The starting design was a 70-residue minibinder that laid two helices against a bacterial adenosine monophosphate-protein transferase.

Target sequence: MELHLVPIKKPAELNIILGQSHFIKTVEDLHEALVNAVPGIRFGLAFCEASGERLVRWSGTDEALIALARENALAIGAGHSFLIVLGNGFYPVNVLNAIKQVPEVCRIFCATANPVEVVIAESSQGRGILGVIDGSPPLGVEDEAGIAWRKEFLRRIGYKL

Starting binder sequence: GLSRRERVARLRQRAMRAYYEARRIRYENPGDGPNNPEFKAAKAETERALERFERARAAFEAEEARRRSQ

The predicted pose of the binder on its target:
């Protein structure tokens, strides 16, 4: 068995969602979940078949984002994985519940705009996703001043009242 | 150009990134703590990004209020 790190290639500002699903209608169901949850959402979506023809299936609302999703899905090369690339201004927090409701979705590995390296185990059979490296390790523990600023910032930015 | 909704979203994202960068600088260079000049500059940049976002959000909300009253 060999370990690989596969970096996700994307513009820095874009969020991605990486997961695993078990069934052929994954791209249709995910597409519907996204457009129903957020009117006007822009995204690209790719899903790796794990048997049969073993092709990357795809869907989405933006051609450039679809191309990114397909390119990254091929590079990851793990059967039954899916990748969603969200357009600028669209956020995982607004769609994650809808995605989790799709019956064939087995897990979500990450949802982030950070740089991501996908941790892959490869055997003679194929590739499996062990997890992700999502951004950087922590620098420490925040202090009282940092906590106060975080609370102020969240309220000013509109995530909390 | 960008719609008002898209501009608000972009400016929120920029304010978020400026905030995270300022916190990285603060905790990566613990010496003088909040008196670190690099942190002070980054915090000021975060404040400017917040002000831009707040102005854009106010403009968007005012436009939406006018549409609802028509």
């Amino acid at each position: 068995m060999e370990l690989h790190l596969v970096p996700i290639k994307k513009p820095a500002e874009l969020n991605i969602i990486l997961g695993q699903s078990h069934f052929i209608k994954t791209v249709e169901d995910l597409h519907e979940a996204l457009v129903n949850a957020v009117p006007g959402i822009r995204f690209g979506l790719a899903f790796c078949e794990a048997s049969g023809e073993r092709l990357v299936r795809w869907s989405g609302t933006d051609e450039a984002l679809i191309a990114l999703a397909r390119e990254n899905a091929l590079a990851i090369g793990a059967g039954h994985s899916f990748l969603i690339v969200l357009g600028n201004g669209f956020y995982p927090v607004n769609v994650l519940n809808a995605i989790k409701q799709v019956p064939e979705v087995c897990r979500i590995f990450c949802a982030t705009a950070n740089p991501v390296e996908v941790v892959i185990a490869e055997s003679s059979q194929g590739r499996g996703i062990l997890g992700v490296i999502d951004g950087s390790p922590p620098l420490g523990v925040e202090d009282e001043a940092g906590i106060a600023w975080r609370k102020e910032f969240l309220r000013r930015i509109g995530y909390k009242l | 150009g960008l719609s008002r909704r898209e501009r608000v979203a972009r400016l929120r994202q920029r304010a978020m990134r400026a905030y995270y960068e300022a916190r990285r600088i603060r905790y990566e260079n613990p010496g003088d703590g909040p008196n670190n000049p690099e942190f002070k500059a980054a915090k000021a940049e975060t404040e400017r990004a917040l002000e831009r976002f707040e102005r854009a959000r106010a403009a968007f909300e005012a436009e939406e209020a006018r549409r609802r009253s028509q």

Nothing was measured at the bench; all structures and effects on binding were computed.

Helix 1 supplied most of the interface. At one end, binder A9 and R12 met the target loops carrying G89, Y91 and Y159. In the middle, binder M16, Y19 and A22 lay along the target helix bearing W149 and F153, and farther on, binder R23, R26 and Y27 reached the target's acidic E142 and D143. Helix 2 flanked the same target helix, with binder F39 against target W149 and binder E47 and E54 forming salt bridges to target R156. This design was the first template, and a variant replaced the template only by ranking better.

Variant 1 combined R to L at position 4, R to M at position 23 and A to E at position 59, and its predicted effect was neutral. Binder positions 4 and 59 made no lasting target contact. Methionine 23 stayed against target W149 but gave up the arginine's salt bridge to target E142 and hydrogen bond to the G146 backbone, suggesting that those polar contacts were dispensable.

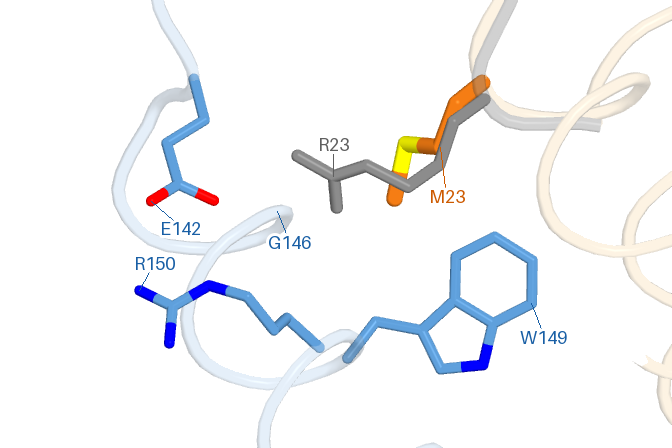
R to M at position 23 near target E142, G146, W149 and R150, with the old side chain gray, the new one orange and target residues blue. Only one of the repeated predictions is pictured each time, with dashes for its possible hydrogen bonds; the description keeps to bonds found in a majority of the models.

Variant 2 carried A to Y at position 15, R to Y at position 24 and F to M at position 39. It ranked far worse. The original residues had rested on target F153, L139 and W149, respectively, and the variant could not be placed reliably. Tyrosine may have crowded the space alanine occupied, but no substitution was tested alone.

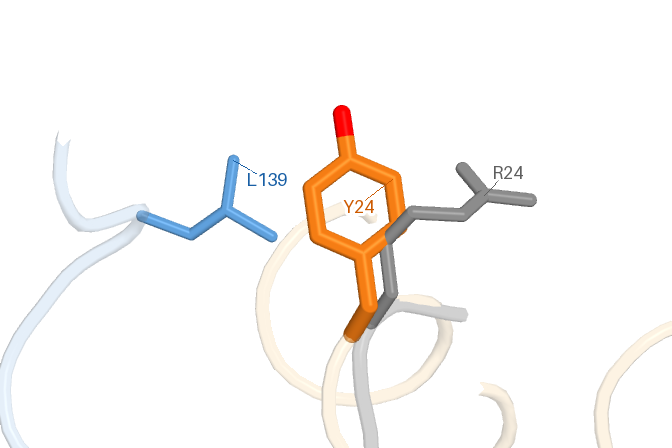
R to Y at position 24 near target L139, overlaid on the template's pose.

Variant 3, A to W at position 22 with E to K at position 51, was computed to be strongly unfavorable. Binder A22 had sat against target W149, while binder E51 only grazed target R156. No dependable complex emerged, leaving both added bulk and a new positive charge near that arginine as possible causes.

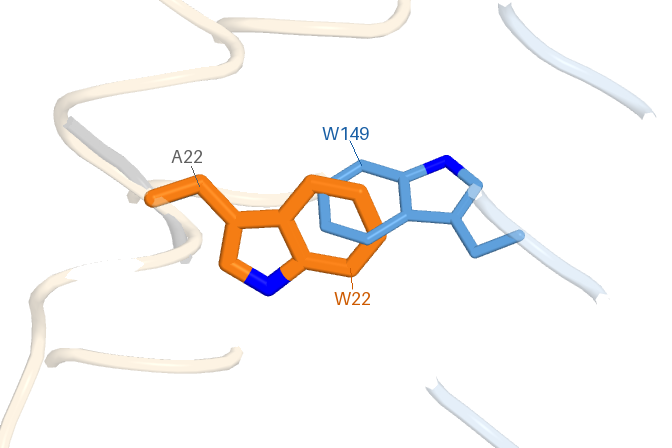
A to W at position 22 beside target W149, overlaid on the template's pose.

Variant 4 introduced A to W at position 9, M to I at position 16 and L to W at position 50. The modelled interaction became much weaker, with no clear binding arrangement. In the template, position 9 touched target G89 and Y91, position 16 touched F153 and Y159, and position 50 touched F153 and R156. Two large rings and a branched isoleucine may have fitted these surfaces poorly.

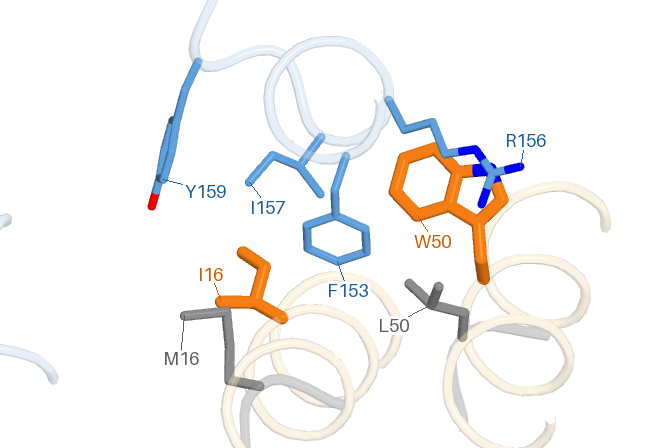
M to I at position 16 and L to W at position 50, with target F153, R156, I157 and Y159.

Variant 5 brought A to N at position 9, R to K at position 12 and R to Q at position 23. It ranked better and became the template. Binder R12 had hydrogen-bonded to the target's I157 backbone; the shorter lysine lay against target Y91 and Y159 and hydrogen-bonded to Y159, perhaps a better match for this aromatic pair. Binder N9 kept contact with target G89, and binder Q23 with target W149. The gain came despite losing the salt bridge to target E142, and belonged to the substitutions jointly.

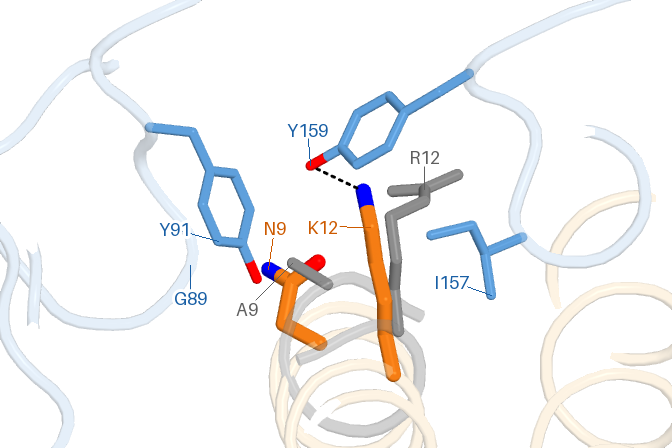
R to K at position 12 and A to N at position 9, with target G89, Y91, I157 and Y159.

For variant 6, with K to R at position 12, R to Y at position 26 and K to L at position 40, the predicted effect was negative. Arginine 12 returned to the target's I157 backbone and lost the hydrogen bond to Y159. Tyrosine 26 replaced a salt bridge to target D143 with a hydrogen bond and packing. Position 40 stayed off the interface, making the other two changes likelier causes.

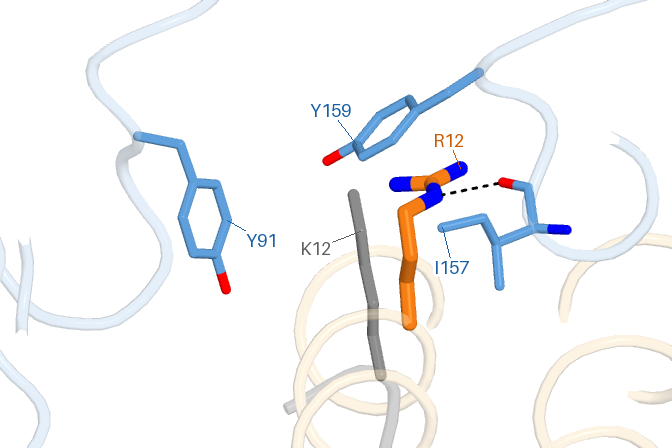
K to R at position 12, with target Y91, I157 and Y159.

Variant 7 made the substitutions N to E at position 9, Q to S at position 23 and L to V at position 50. It ranked about level, so the template stayed. Glutamate 9 hydrogen-bonded to target Y91, serine 23 scarcely reached target W149, and valine 50 preserved leucine's contacts with target F153 and R156. Small gains and losses may have cancelled.

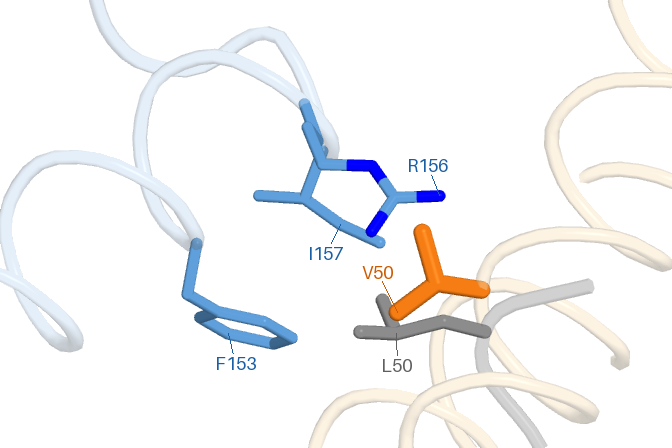
L to V at position 50, with target F153, R156 and I157.

With K to R at position 12, Q to M at position 23 and R to K at position 26, variant 8 was computed to be unfavorable. Position 23 still touched target W149 and position 26 still paired with target D143, although binder Y27 lost a hydrogen bond to that aspartate. Position 12 again lost its hydrogen bond to target Y159, which, together with variant 6, suggested a preference for lysine.

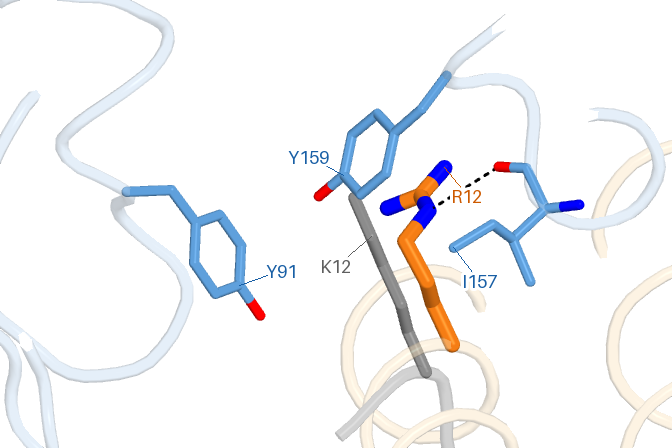
K to R at position 12 among target Y91, I157 and Y159.

Variant 9 paired R to V at position 26 with E to K at position 51 and ranked much worse. Its placement on the target was uncertain. Valine could not replace arginine's salt bridge to target D143, and lysine 51, shared with variant 3, may have been repelled by target R156.

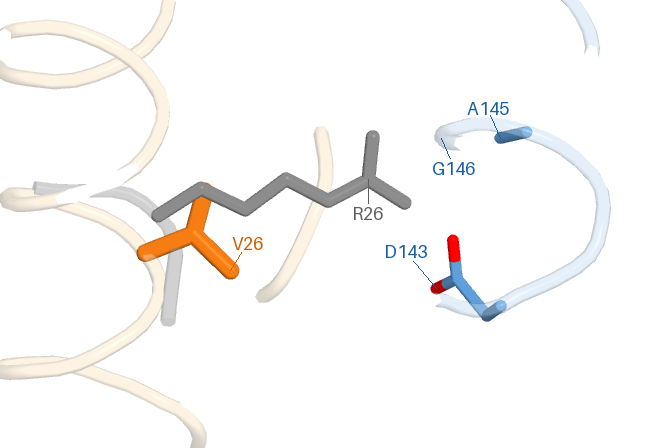
R to V at position 26 near target D143, A145 and G146, overlaid on the template's pose.

In variant 10, N to Y at position 9 and Q to D at position 13 weakened the modelled interaction. Tyrosine simply kept the contact with target G89. Binder Q13 had hydrogen-bonded to target N88 in this template, whereas aspartate only brushed target Y91. Its shorter reach, or its negative charge near target E13, could explain the decline.

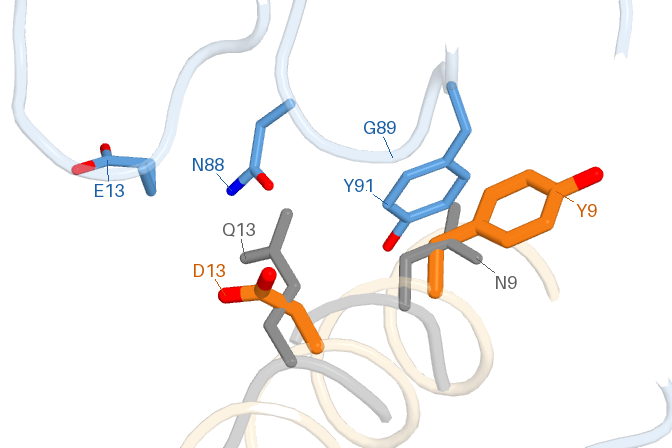
Q to D at position 13 and N to Y at position 9, with target E13, N88, G89 and Y91.

Variant 11 contained R to N at position 26, Y to Q at position 27 and F to L at position 39. The predicted effect was strongly negative, and no trustworthy complex was obtained. The changes removed the charge paired with target D143, a tyrosine that lay on target L139 and E142 and hydrogen-bonded to D143, and a ring against target W149. Together they probably loosened this end of the interface.

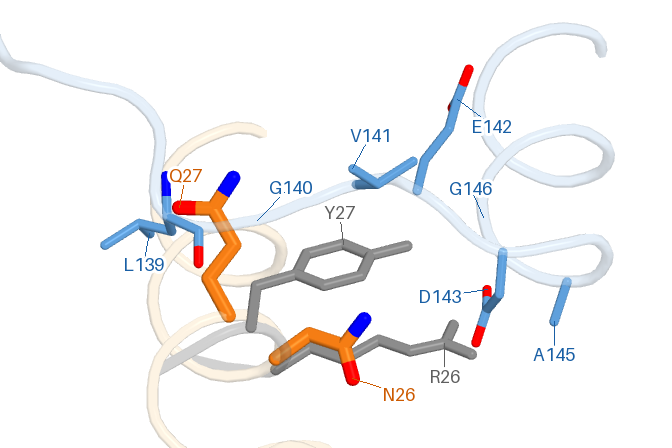
Y to Q at position 27 and R to N at position 26 near target L139, E142 and D143, overlaid on the template's pose.

Variant 12 combined R to V at position 10, A to W at position 22 and R to Y at position 26. It was computed to be favorable and became the template. Tryptophan 22 offered target W149 a broader surface than alanine had, while tyrosine 26 also leaned on W149 and hydrogen-bonded to target D143. Position 10 only skimmed target N88 before and after. The two rings may have worked together, since each had appeared separately in a poorer variant. The tolerance of tryptophan here also shifted suspicion in variant 3 toward lysine 51.

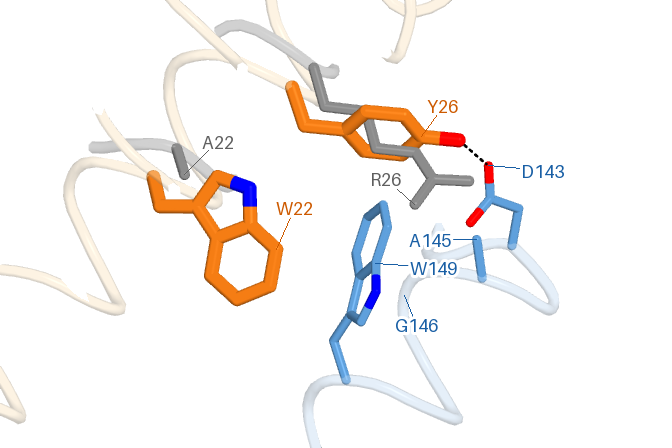
R to Y at position 26 and A to W at position 22, with target D143, A145, G146 and W149.

Variant 13, with R to F at position 17, Q to S at position 23 and Y to R at position 26, ranked far worse. Phenylalanine 17 gained packing against target E13 and A113, but serine 23 made no stable contact. Arginine 26 recovered the salt bridge to target D143 while losing contact with W149. Reduced coverage of that tryptophan was a plausible cause.

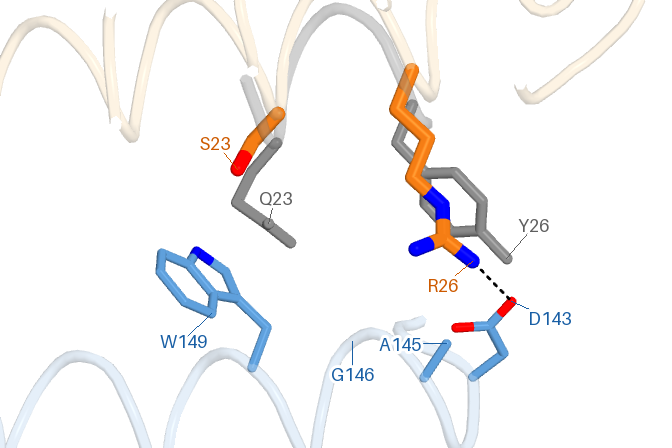
Y to R at position 26 and Q to S at position 23, with target D143, A145, G146 and W149.

Variant 14 joined R to M at position 24 with E to R at position 47, and the modelled interaction grew far weaker. No reliable arrangement was found. Binder R24 had only light contact with target L139, whereas binder E47 formed a salt bridge with target R156. Turning that attraction into repulsion seemed the likelier problem.

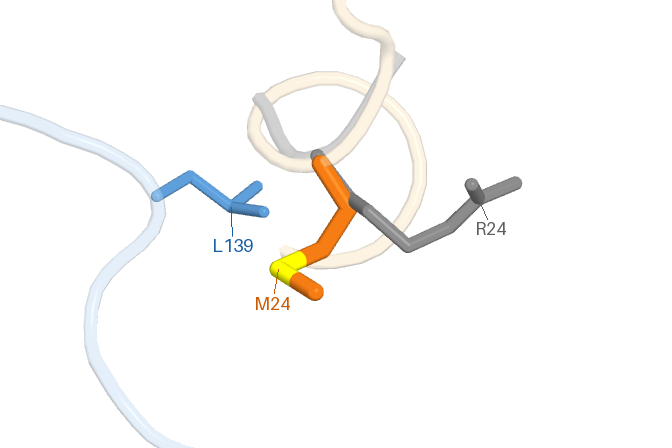
R to M at position 24 beside target L139, overlaid on the template's pose.

Variant 15 carried R to M at position 17 and Q to M at position 23. The predicted effect was positive, and it became the template. Both original residues had made only glancing contacts; methionine 17 now rested on target E13 and methionine 23 on target W149. Binder K12 also regained the hydrogen bond to target Y159 that it had lost in variant 12. Flexible nonpolar chains may have filled gaps, though methionine 23 had brought no net gain in the combinations of variants 1 and 8.

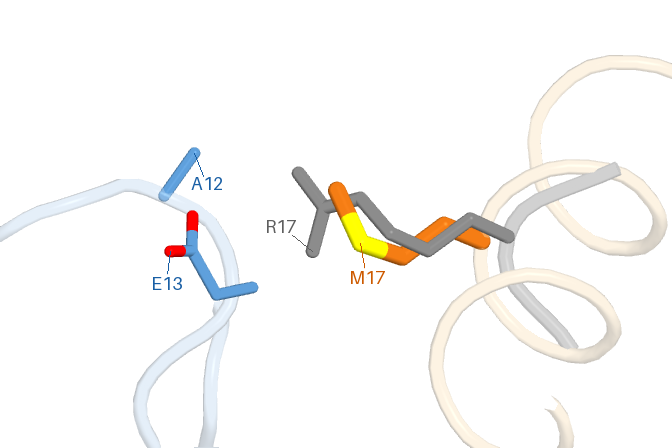
R to M at position 17, with target A12 and E13.

Variant 16 introduced A to Y at position 15, M to L at position 16 and E to Q at position 54. It was computed to be highly unfavorable and could not be positioned with confidence. Binder A15 had lain just within reach of target F153, and binder M16 against target Y91, F153 and I157. Altered shape there, or loss of the salt bridge from position 54 to target R156, could have been responsible.

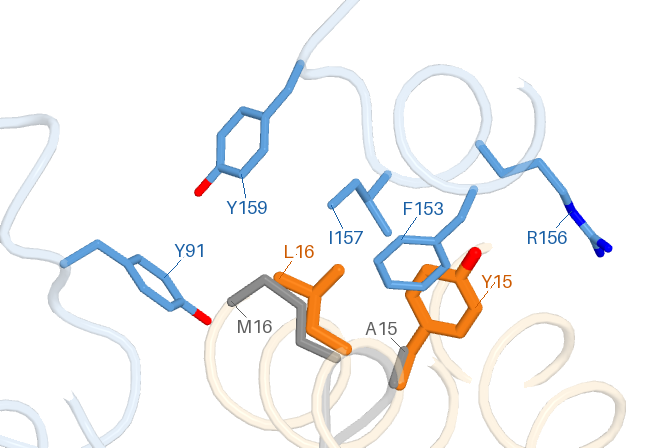
M to L at position 16 and A to Y at position 15 near target Y91, F153, R156, I157 and Y159, overlaid on the template's pose.

The best design was variant 15, which also retained the substitutions of variants 5 and 12. It ranked far better than the start, and its interface was predicted with confidence.

Final binder sequence: GLSRRERVNVLKQRAMMAYYEWMRIYYENPGDGPNNPEFKAAKAETERALERFERARAAFEAEEARRRSQ

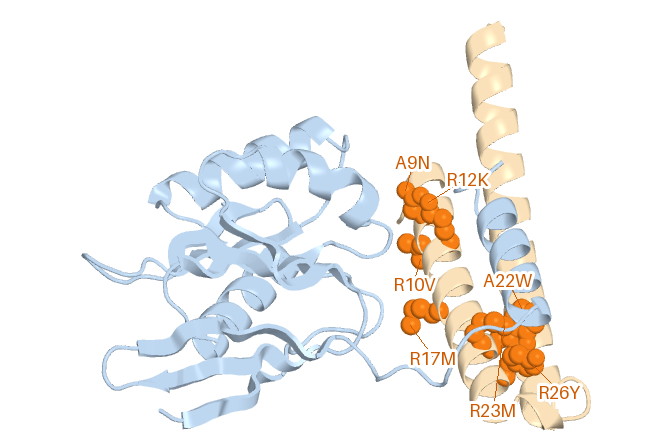
The final complex, with the target pale blue, the binder pale orange and side chains that differ from the start as orange spheres.

Overall, the predictions favored aromatic and nonpolar side chains around target W149, supplied by binder W22, M23, Y26 and F39, with binder Y26 and Y27 also hydrogen-bonding to target D143. They favored a lysine at position 12 against target Y91 and Y159, and a hydrophobic surface of binder M16, Y19, L50 and F53 over target F153 and I157. Binder Q13 and M17 met target E13 with a backbone hydrogen bond and packing, respectively, while glutamates at positions 47 and 54 complemented target R156.

The predictions argued against positive charge at binder positions 47 and 51, tyrosine at 15, branched replacements for methionine 16, aspartate at 13, a return to arginine at 12, short side chains at 26, and loss of the rings at 27 and 39. Because every variant carried several substitutions, these preferences remained inferences from combinations.